Notes on designing a minibinder against hemerythrin

The target is hemerythrin from Desulfovibrio, and the sequence used here may be one domain of it.

Target sequence: MPMLEWNESLSINFTEIDDQHKELITMINVLYDMMISNNNSDQDVLNIISDLHTYILEHFGAEVRIMKKYDYPETPAHINEHKEFIAKVNEVENLCNNGAANTSMEILNYLSTWLVQHINDTDKRLGMFIHSQSAN

Starting binder sequence: DKSLTELVEELAYEKGGNKEVFYAYQPDLAYHEEDLDEETREKLFEIKKRIIKIFSKVKDKEEQKKKVKELLKEMLEIVKKAENQ

Folding the sequences together gives this model.
């Protein structure tokens, strides 16, 4: 059973970002599956977290590109949320480097909760803004 | 209010290859990097990926910081060249 499932309530009506949100959900589910299998090394978990860091920077970069393209007035606040998430993923990586066995589950719960909240509030406001600009 | 060159210079020379600071700077870097052409942005992102791997794989903190600073200096040279061209 996947930890997160995509559903249309998560769409912000912007295909590029929706596809990236689907991929983030997939990466979180892969990490969940690794955790429940108990057949992974500490380095295997760190490799997945490293891939997650890479994709998050790519994804948030795409959101910044879009915010800049449309001159989005809430860009600074949106960027601050990105900084908070990145800091949390880094904190979680530090815990994994120190061999904390319970860290993976706490990581997944935090990342999953934050991602859904960010999508349903902050990214939806961006999506609505983009849609309003397209109508004129 | 800092330029992309100033931000990368801080990372390369003032912030000591620190992981937390590297990641904290990324949204601001991304905002400025959008002014660069796609080829330059791709070159910078490839170096960022190498830095991310070093943070994950190199356990000796002094070796890690040294390798990261070298790569940040590579990023700085790319940014300076793009700004001057």
């Amino acid at each position: 059973m996947p930890m997160l499932e995509w559903n249309e309530s998560l769409s912000i009506n912007f295909t590029e970002i929706d596809d990236q949100h689907k991929e983030l959900i997939t990466m979180i589910n892969v990490l969940y599956d690794m955790m429940i299998s108990n057949n992974n090394s500490d380095q295997d978990v760190l490799n997945i977290i490293s891939d997650l860091h890479t994709y998050i920077l790519e994804h948030f970069g795409a959101e910044v590109r879009i915010m800049k393209k449309y001159d989005y007035p809430e860009t600074p606040a949106h960027i601050n949320e990105h900084k908070e998430f990145i800091a949390k993923v880094n904190e979680v990586e530090n815990l994994c480097n120190n061999g904390a066995a319970n860290t993976s589950m706490e990581i997944l719960n935090y990342l999953s909760t934050w991602l859904v909240q960010h999508i349903n509030d902050t990214d939806k406001r961006l999506g609505m803004f983009i849609h309003s600009q397209s109508a004129n | 209010d800092k330029s992309l060159t100033e931000l990368v210079e801080e990372l390369a020379y003032e912030k000591g290859g620190n992981k937390e600071v590297f990641y904290a700077y990324q949204p601001d870097l991304a905002y400025h990097e959008e002014d660069l052409d796609e080829e330059t942005r791709e070159k910078l992102f490839e170096i960022k990926k190498r830095i991310i791997k070093i943070f994950s794989k190199v356990k000796d903190k002094e070796e890690q910081k040294k390798k990261v600073k070298e790569l940040l200096k590579e990023m700085l040279e790319i940014v300076k060249k793009a700004e001057n061209q």

Structures and binding effects alike were judged in silico, from a model's view of the interface, and nothing was measured.

The first mutant carried two swaps in helix 2 of the binder, Y to N at position 23 and Y to H at position 31. Y23 had rested against the target's H53, L57, I86 and N90. Y31 had lain against the target's V64, K68, T75 and I79, while its backbone hydrogen-bonded to K68. The modelled interface deteriorated sharply, and the starting design remained the best design so far. The model settled on no reliable placement, so the new contacts cannot be read. A likely reason is the loss of large aromatic surface, though the pair cannot be separated.

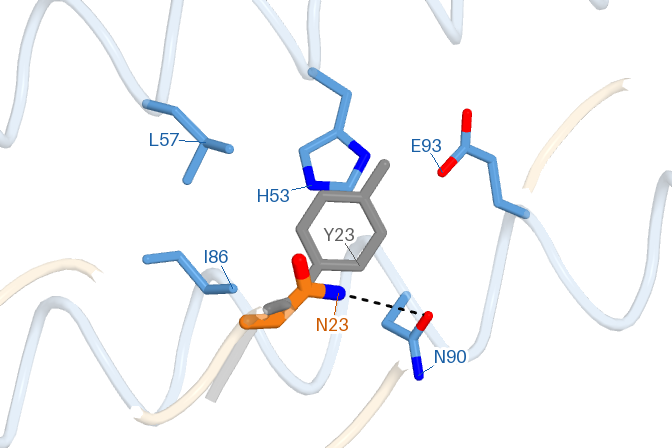
Y to N at binder position 23, with the old side chain in gray, the new one in orange and the target's H53, L57, I86, N90 and E93 in blue. Only one of the repeated predictions is pictured each time, with dashes for its possible hydrogen bonds; some don't hold up in repeat predictions, and the text doesn't count them.

The next mutant combined E to H at position 34, in helix 2, with I to T at position 52, in helix 3. E34 had sat against the target's R65 and K68, and I52 against its S50, H53 and T54. This mutant was far less likely to bind, by the model, and was not kept. Again no trustworthy placement emerged. Threonine is smaller and more polar than isoleucine, and histidine lacks glutamate's full negative charge, so either swap could have contributed.

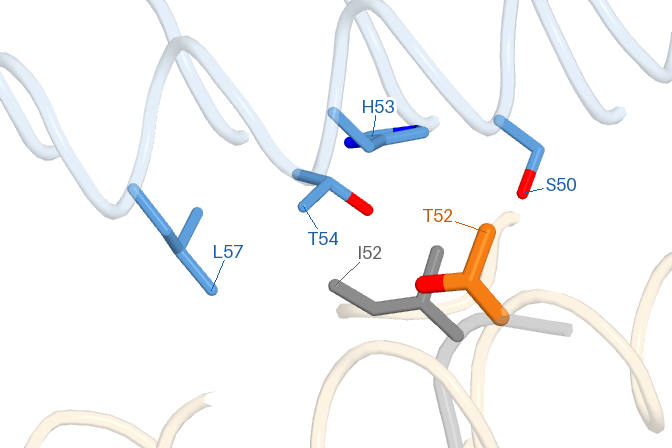
I to T at binder position 52, laid onto the earlier design's pose, near the target's S50, H53, T54 and L57.

I to T at position 52 then came with a different partner, K to L at position 59, in a loop. I52 still covered the target's S50, H53 and T54, and K59 hydrogen-bonded to the target's N97. The pair was predicted to impair binding severely, and the best design so far stayed as it was. The interface could not be placed with confidence. Leucine's side chain cannot form a hydrogen bond, and threonine offers less nonpolar surface than isoleucine; which loss mattered more is unknown.

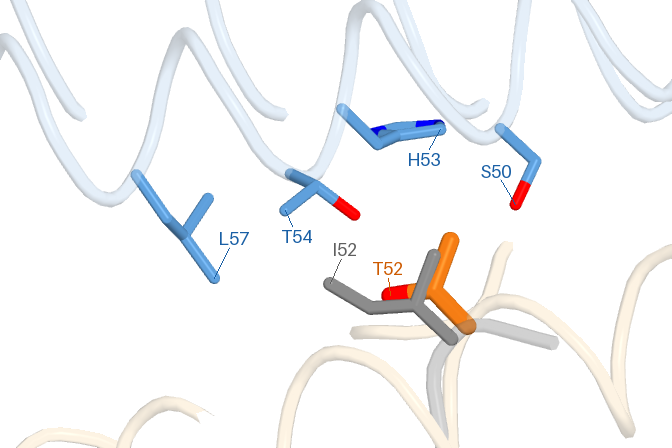
I to T at binder position 52, laid onto the earlier design's pose, near the target's S50, H53, T54 and L57.

A single swap followed in helix 3, S to A at position 56. S56 had only grazed the target's Q43, L46, N47, S50 and E93. By the model, the mutant was much less likely to bind, and it was set aside. With no dependable pose to inspect, the contacts do not explain why so small a change, at so lightly used a position, should cost so much.

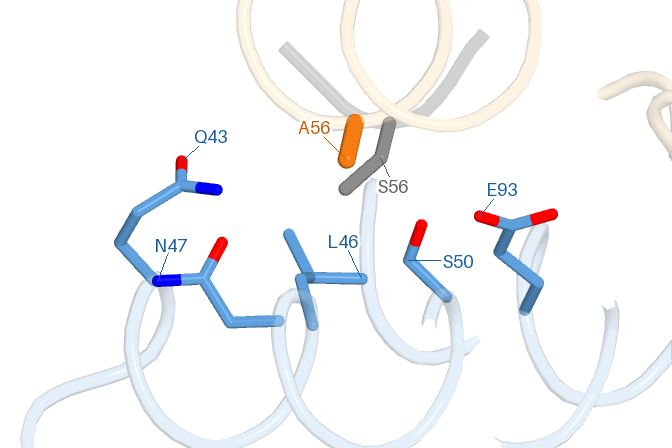
S to A at binder position 56, laid onto the earlier design's pose, near the target's Q43, L46, N47, S50 and E93.

Also in helix 3, the next mutant had K to P at position 49. K49 had lain along the target's T54. The modelled interface became far worse, and the swap was dropped. No new contacts could be assigned. The probable reason lies within the binder: proline lacks the backbone N-H that helices use for hydrogen bonding, so it tends to disturb a helix that must hold its neighbors in place.

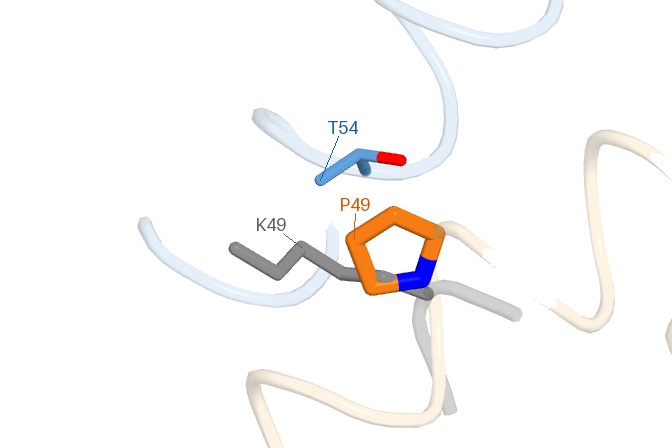
K to P at binder position 49, laid onto the earlier design's pose, near the target's T54.

Position 56 was then changed from S to L. The serine was the same one as before, lightly touching the target's Q43, L46, N47, S50 and E93. Binding was predicted to suffer badly, and the best design so far did not change. The model gave no firm placement here either. Leucine is bulkier and less polar than serine, but the smaller alanine had also failed in this design, so size alone is not a sufficient explanation.

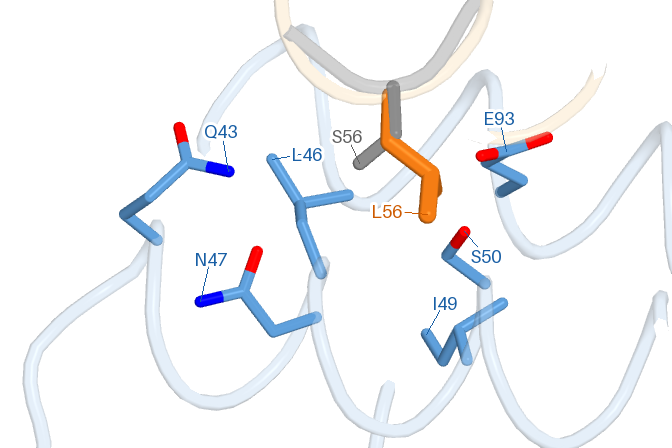
S to L at binder position 56, laid onto the earlier design's pose, near the target's Q43, L46, N47, I49, S50 and E93.

One residue along helix 3, the next mutant had K to E at position 57. K57 had made only marginal contact with the target's Q43 and N47. The modelled interface improved, and this mutant became the best design so far. E57 itself still touched only Q43, and lightly, while the neighboring S56 gained a hydrogen bond to Q43. That new bond may have helped, but the contacts do not establish the reason.

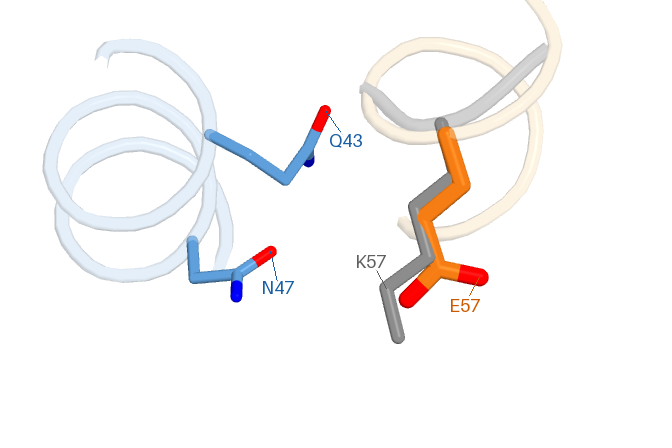
K to E at binder position 57, near the target's Q43 and N47.

S to A at position 56 was tried again, now with E57 beside it. In this design, S56 hydrogen-bonded to the target's Q43 through both its backbone and its side chain. The predicted effect on binding was about nil, and the best design so far was retained. A56 kept the backbone hydrogen bond, which suggests that the side chain's own bond added little here. The same swap had failed badly in the starting design, so its effect depends on its surroundings.

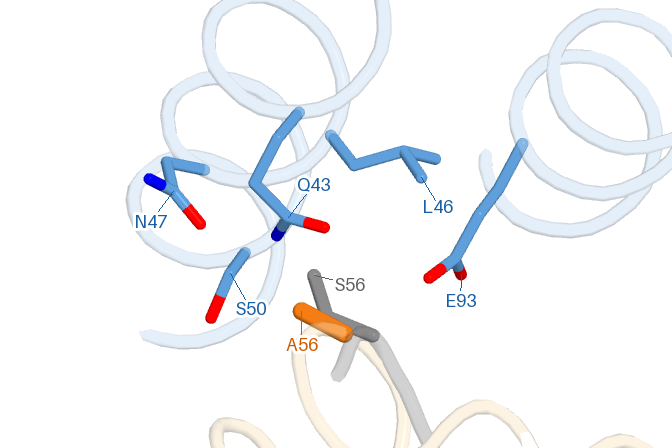
S to A at binder position 56, near the target's Q43, L46, N47, S50 and E93.

Two swaps came next, E to K at position 20 in helix 2 and K to L at position 59 in the loop. E20 had hydrogen-bonded to the target's N90 and N94, and K59 to its Q43. The mutant was far less likely to bind, by the model, and was not carried forward. Its contacts could not be read with confidence. Position 20 had its charge reversed and position 59 lost its hydrogen-bonding group, so both are suspects and neither can be singled out.

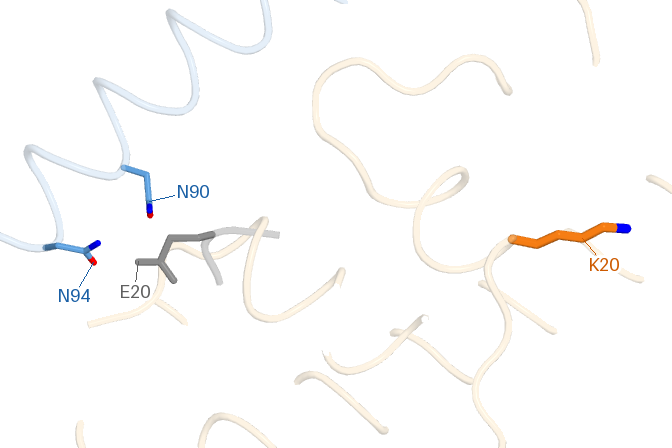
E to K at binder position 20, laid onto the earlier design's pose, near the target's N90 and N94.

In helix 2, P was changed to M at position 27. P27 had rested on the target's H82, K83 and I86. The swap was predicted to improve binding, and it was carried forward in the new best design so far. M27 kept those three contacts and added the target's F60 and I79, while the binder's E34 gained contact with K68. Methionine is longer and more flexible than proline, so it probably covers more of this largely nonpolar patch.

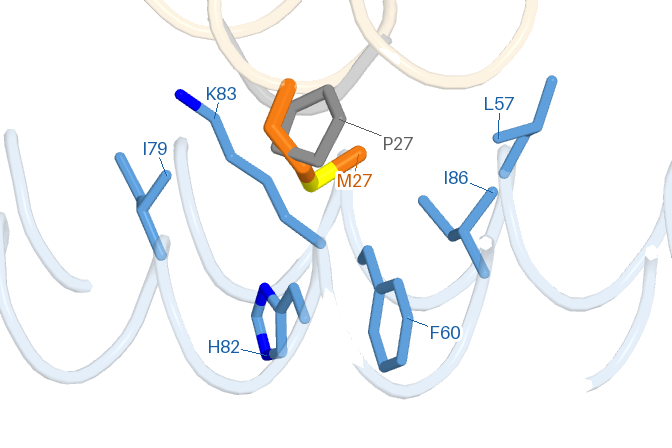
P to M at binder position 27, near the target's L57, F60, I79, H82, K83 and I86.

The following mutant had K to L at position 67, in helix 4, where the lysine had no steady contact with the target. By the model, it was about as likely to bind as before, and the best design so far was left alone. L67 made no steady contact either. Elsewhere, Y23 gained the target's L57 and R41 gained its R65, while K53 lost a salt bridge with its D51. A position this remote from the target would be expected to have little direct influence.

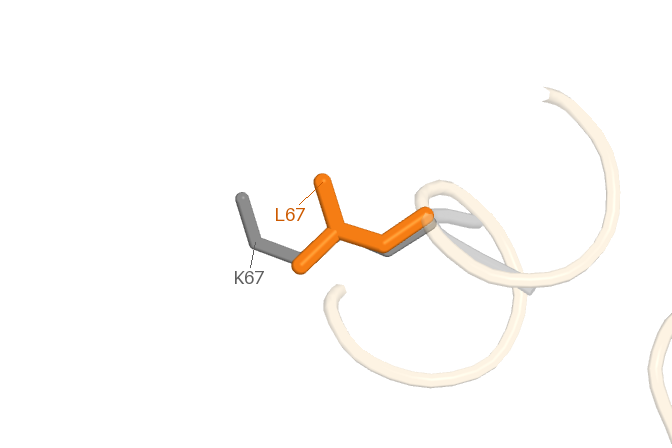
K to L at binder position 67, where no target residue is close enough to be drawn.

T to S at position 5, in helix 1, was then paired with Q to L at position 26, in helix 2. T5 had no steady contact with the target, and Q26 lay against its L57. The modelled interface deteriorated, and neither swap was kept. L26 held on to L57 and added I86, and K48 also reached L57, but F45 and I52 both lost contact with the target's T54. The gain in nonpolar contact at position 26 may have been offset by those losses in helix 3, though the two swaps were not separated.

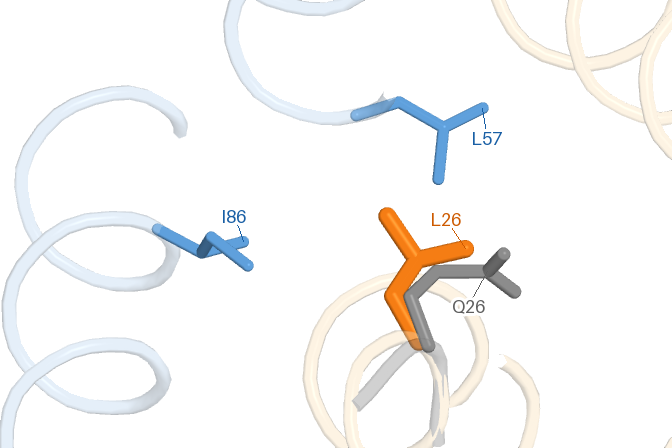
Q to L at binder position 26, near the target's L57 and I86.

Position 20 returned on its own, as E to H. E20 had hydrogen bonds to the target's N90 and N94. The swap was predicted to impair binding, and the best design so far kept its glutamate. H20 made only slight contact with N90, and the neighboring K19 no longer rested on that asparagine, although Y23 gained contact with L57. The lost hydrogen bonds to two polar residues are the likeliest cause.

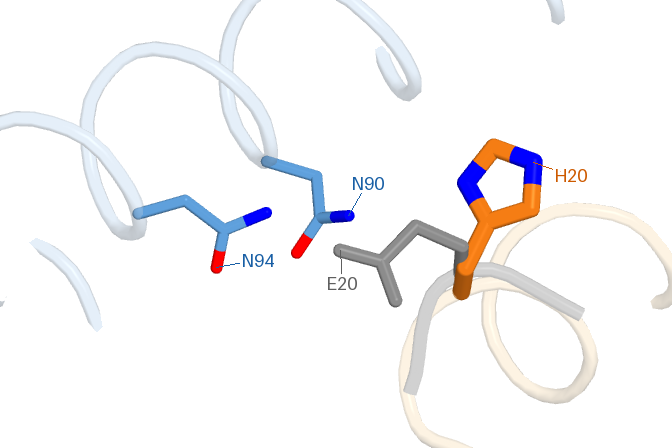
E to H at binder position 20, near the target's N90 and N94.

The next mutant joined K to L at position 19, in helix 2, with K to Q at position 59, in the loop. K19 had lain against the target's N90, formed a salt bridge with E93 and hydrogen-bonded to N94; K59 had hydrogen-bonded to Q43. Predicted binding fell steeply, and the mutant was discarded. L19 kept only N90, Q59 barely reached Q43, and S56 lost its hydrogen bond there, while Y23 gained a hydrogen bond to H53 and contact with L57. Leucine has no charge to pair with E93, a plausible part of the loss, but position 59 changed as well.

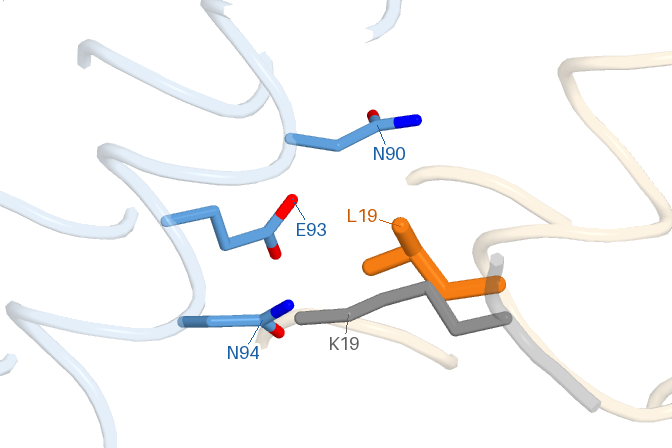
K to L at binder position 19, near the target's N90, E93 and N94.

E to H at position 34, in helix 2, was now tested alone. E34 sat against the target's R65 and K68 and formed a salt bridge with R65. The modelled interface neither improved nor deteriorated noticeably, so the best design so far stood. H34 remained against both residues, and R41 gained contact with R65. The retained contact may have made up for the lost salt bridge.

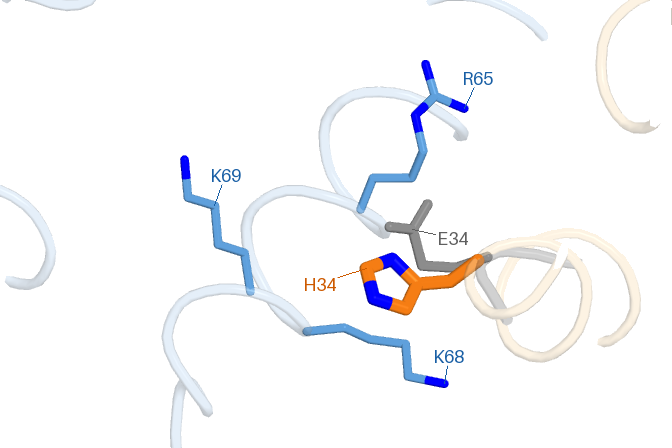
E to H at binder position 34, near the target's R65, K68 and K69.

Y to N at position 23 came back with a new partner, A to D at position 24, also in helix 2. Y23 had lain against the target's H53, I86 and N90, and A24 had touched K83 only lightly. This mutant was much less likely to bind, by the model, and was rejected. N23 hydrogen-bonded to H53 and kept I86, but lost N90; D24 still had only light contact with K83. I52 gained L57, while S56 and K59 lost their hydrogen bonds to Q43. Asparagine is smaller than tyrosine and not aromatic, which probably contributed, though position 24 had changed too.

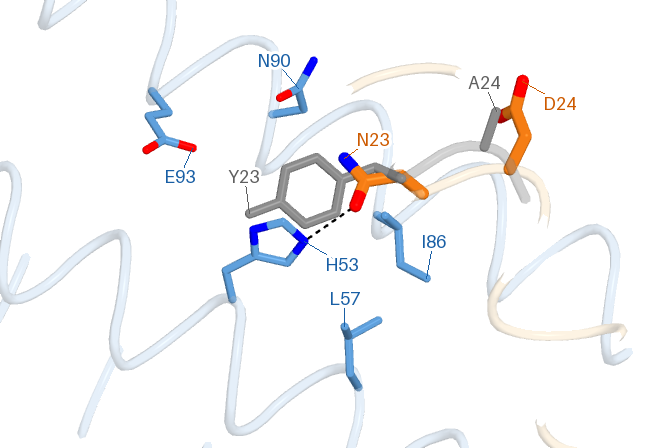
Y to N at binder position 23 and A to D at position 24, near the target's H53, L57, I86, N90 and E93.

Another mutant paired E to A at position 33, in helix 2, with S to A at position 56, in helix 3. E33 had no steady contact with the target, and S56 hydrogen-bonded to Q43 through both backbone and side chain. The modelled interface improved, and the pair was carried forward. A33 still touched nothing steadily, A56 kept its backbone hydrogen bond, and K53 lost its salt bridge with the target's D51. The contacts do not explain the gain, and it belongs to the pair: S to A alone had made no real difference in an earlier best design.

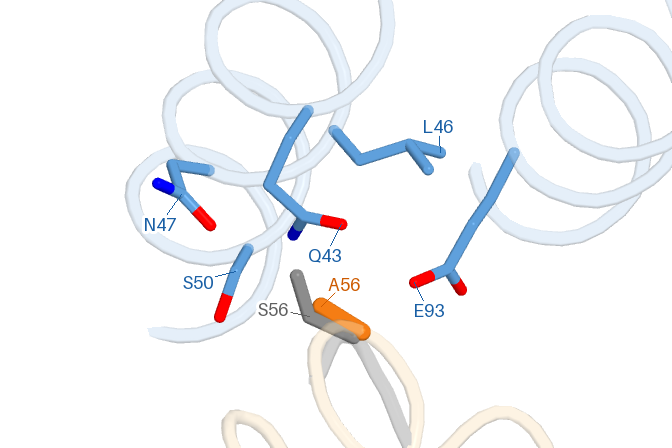
S to A at binder position 56, near the target's Q43, L46, N47, S50 and E93.

That was the last mutant, and it is the overall best. It differs from the starting design by four swaps: P to M at position 27, E to A at 33, S to A at 56 and K to E at 57. Its modelled interface is far better than the starting one.

Final binder sequence: DKSLTELVEELAYEKGGNKEVFYAYQMDLAYHAEDLDEETREKLFEIKKRIIKIFAEVKDKEEQKKKVKELLKEMLEIVKKAENQ

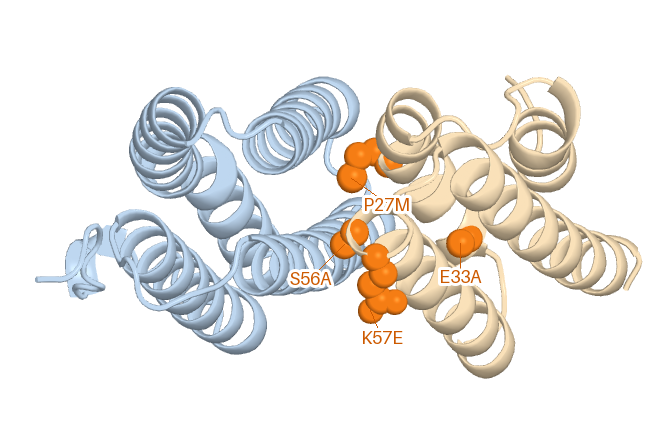
The whole final complex, with the target in pale blue, the binder in pale orange and the side chains that differ from the start as orange spheres.

What does this target want from a binder? The predictions favor a helix 2 that offers nonpolar and aromatic side chains to the groove between target helices. At position 27, a long, flexible nonpolar side chain suits F60, I79, H82, K83 and I86, and this swap was tested alone. Tyrosine looks valuable at 23, since asparagine failed there twice, though each time beside another swap. The case for tyrosine at 31 rests on its contacts and a single paired failure.

Polar partners matter at the edge. Glutamate at 20 suits N90 and N94: histidine alone did worse, and lysine failed in a pair. Lysine at 19 matches E93, and lysine at 59 can hydrogen-bond to Q43, but swaps at these two positions were never isolated. D28 and D35 form salt bridges with K83 and K68, though neither was tested. Position 34 accepted histidine in place of glutamate when that was the only change.

In helix 3, isoleucine at 52 is favored over threonine, which failed in two different pairs, and F45, never varied, covers T54, L57 and E58. Glutamate at 57 helped on its own, for reasons the contacts leave open. Alanine at 56 is acceptable in the improved designs but was not in the starting one, where leucine failed too.

The predictions advise against proline at 49 and against trading the polar side chain at 20 for one that loses its hydrogen bonds. They also warn that added contact is not always a gain: leucine at 26 touched more of the target, yet its mutant, which also carried a swap at 5, did worse.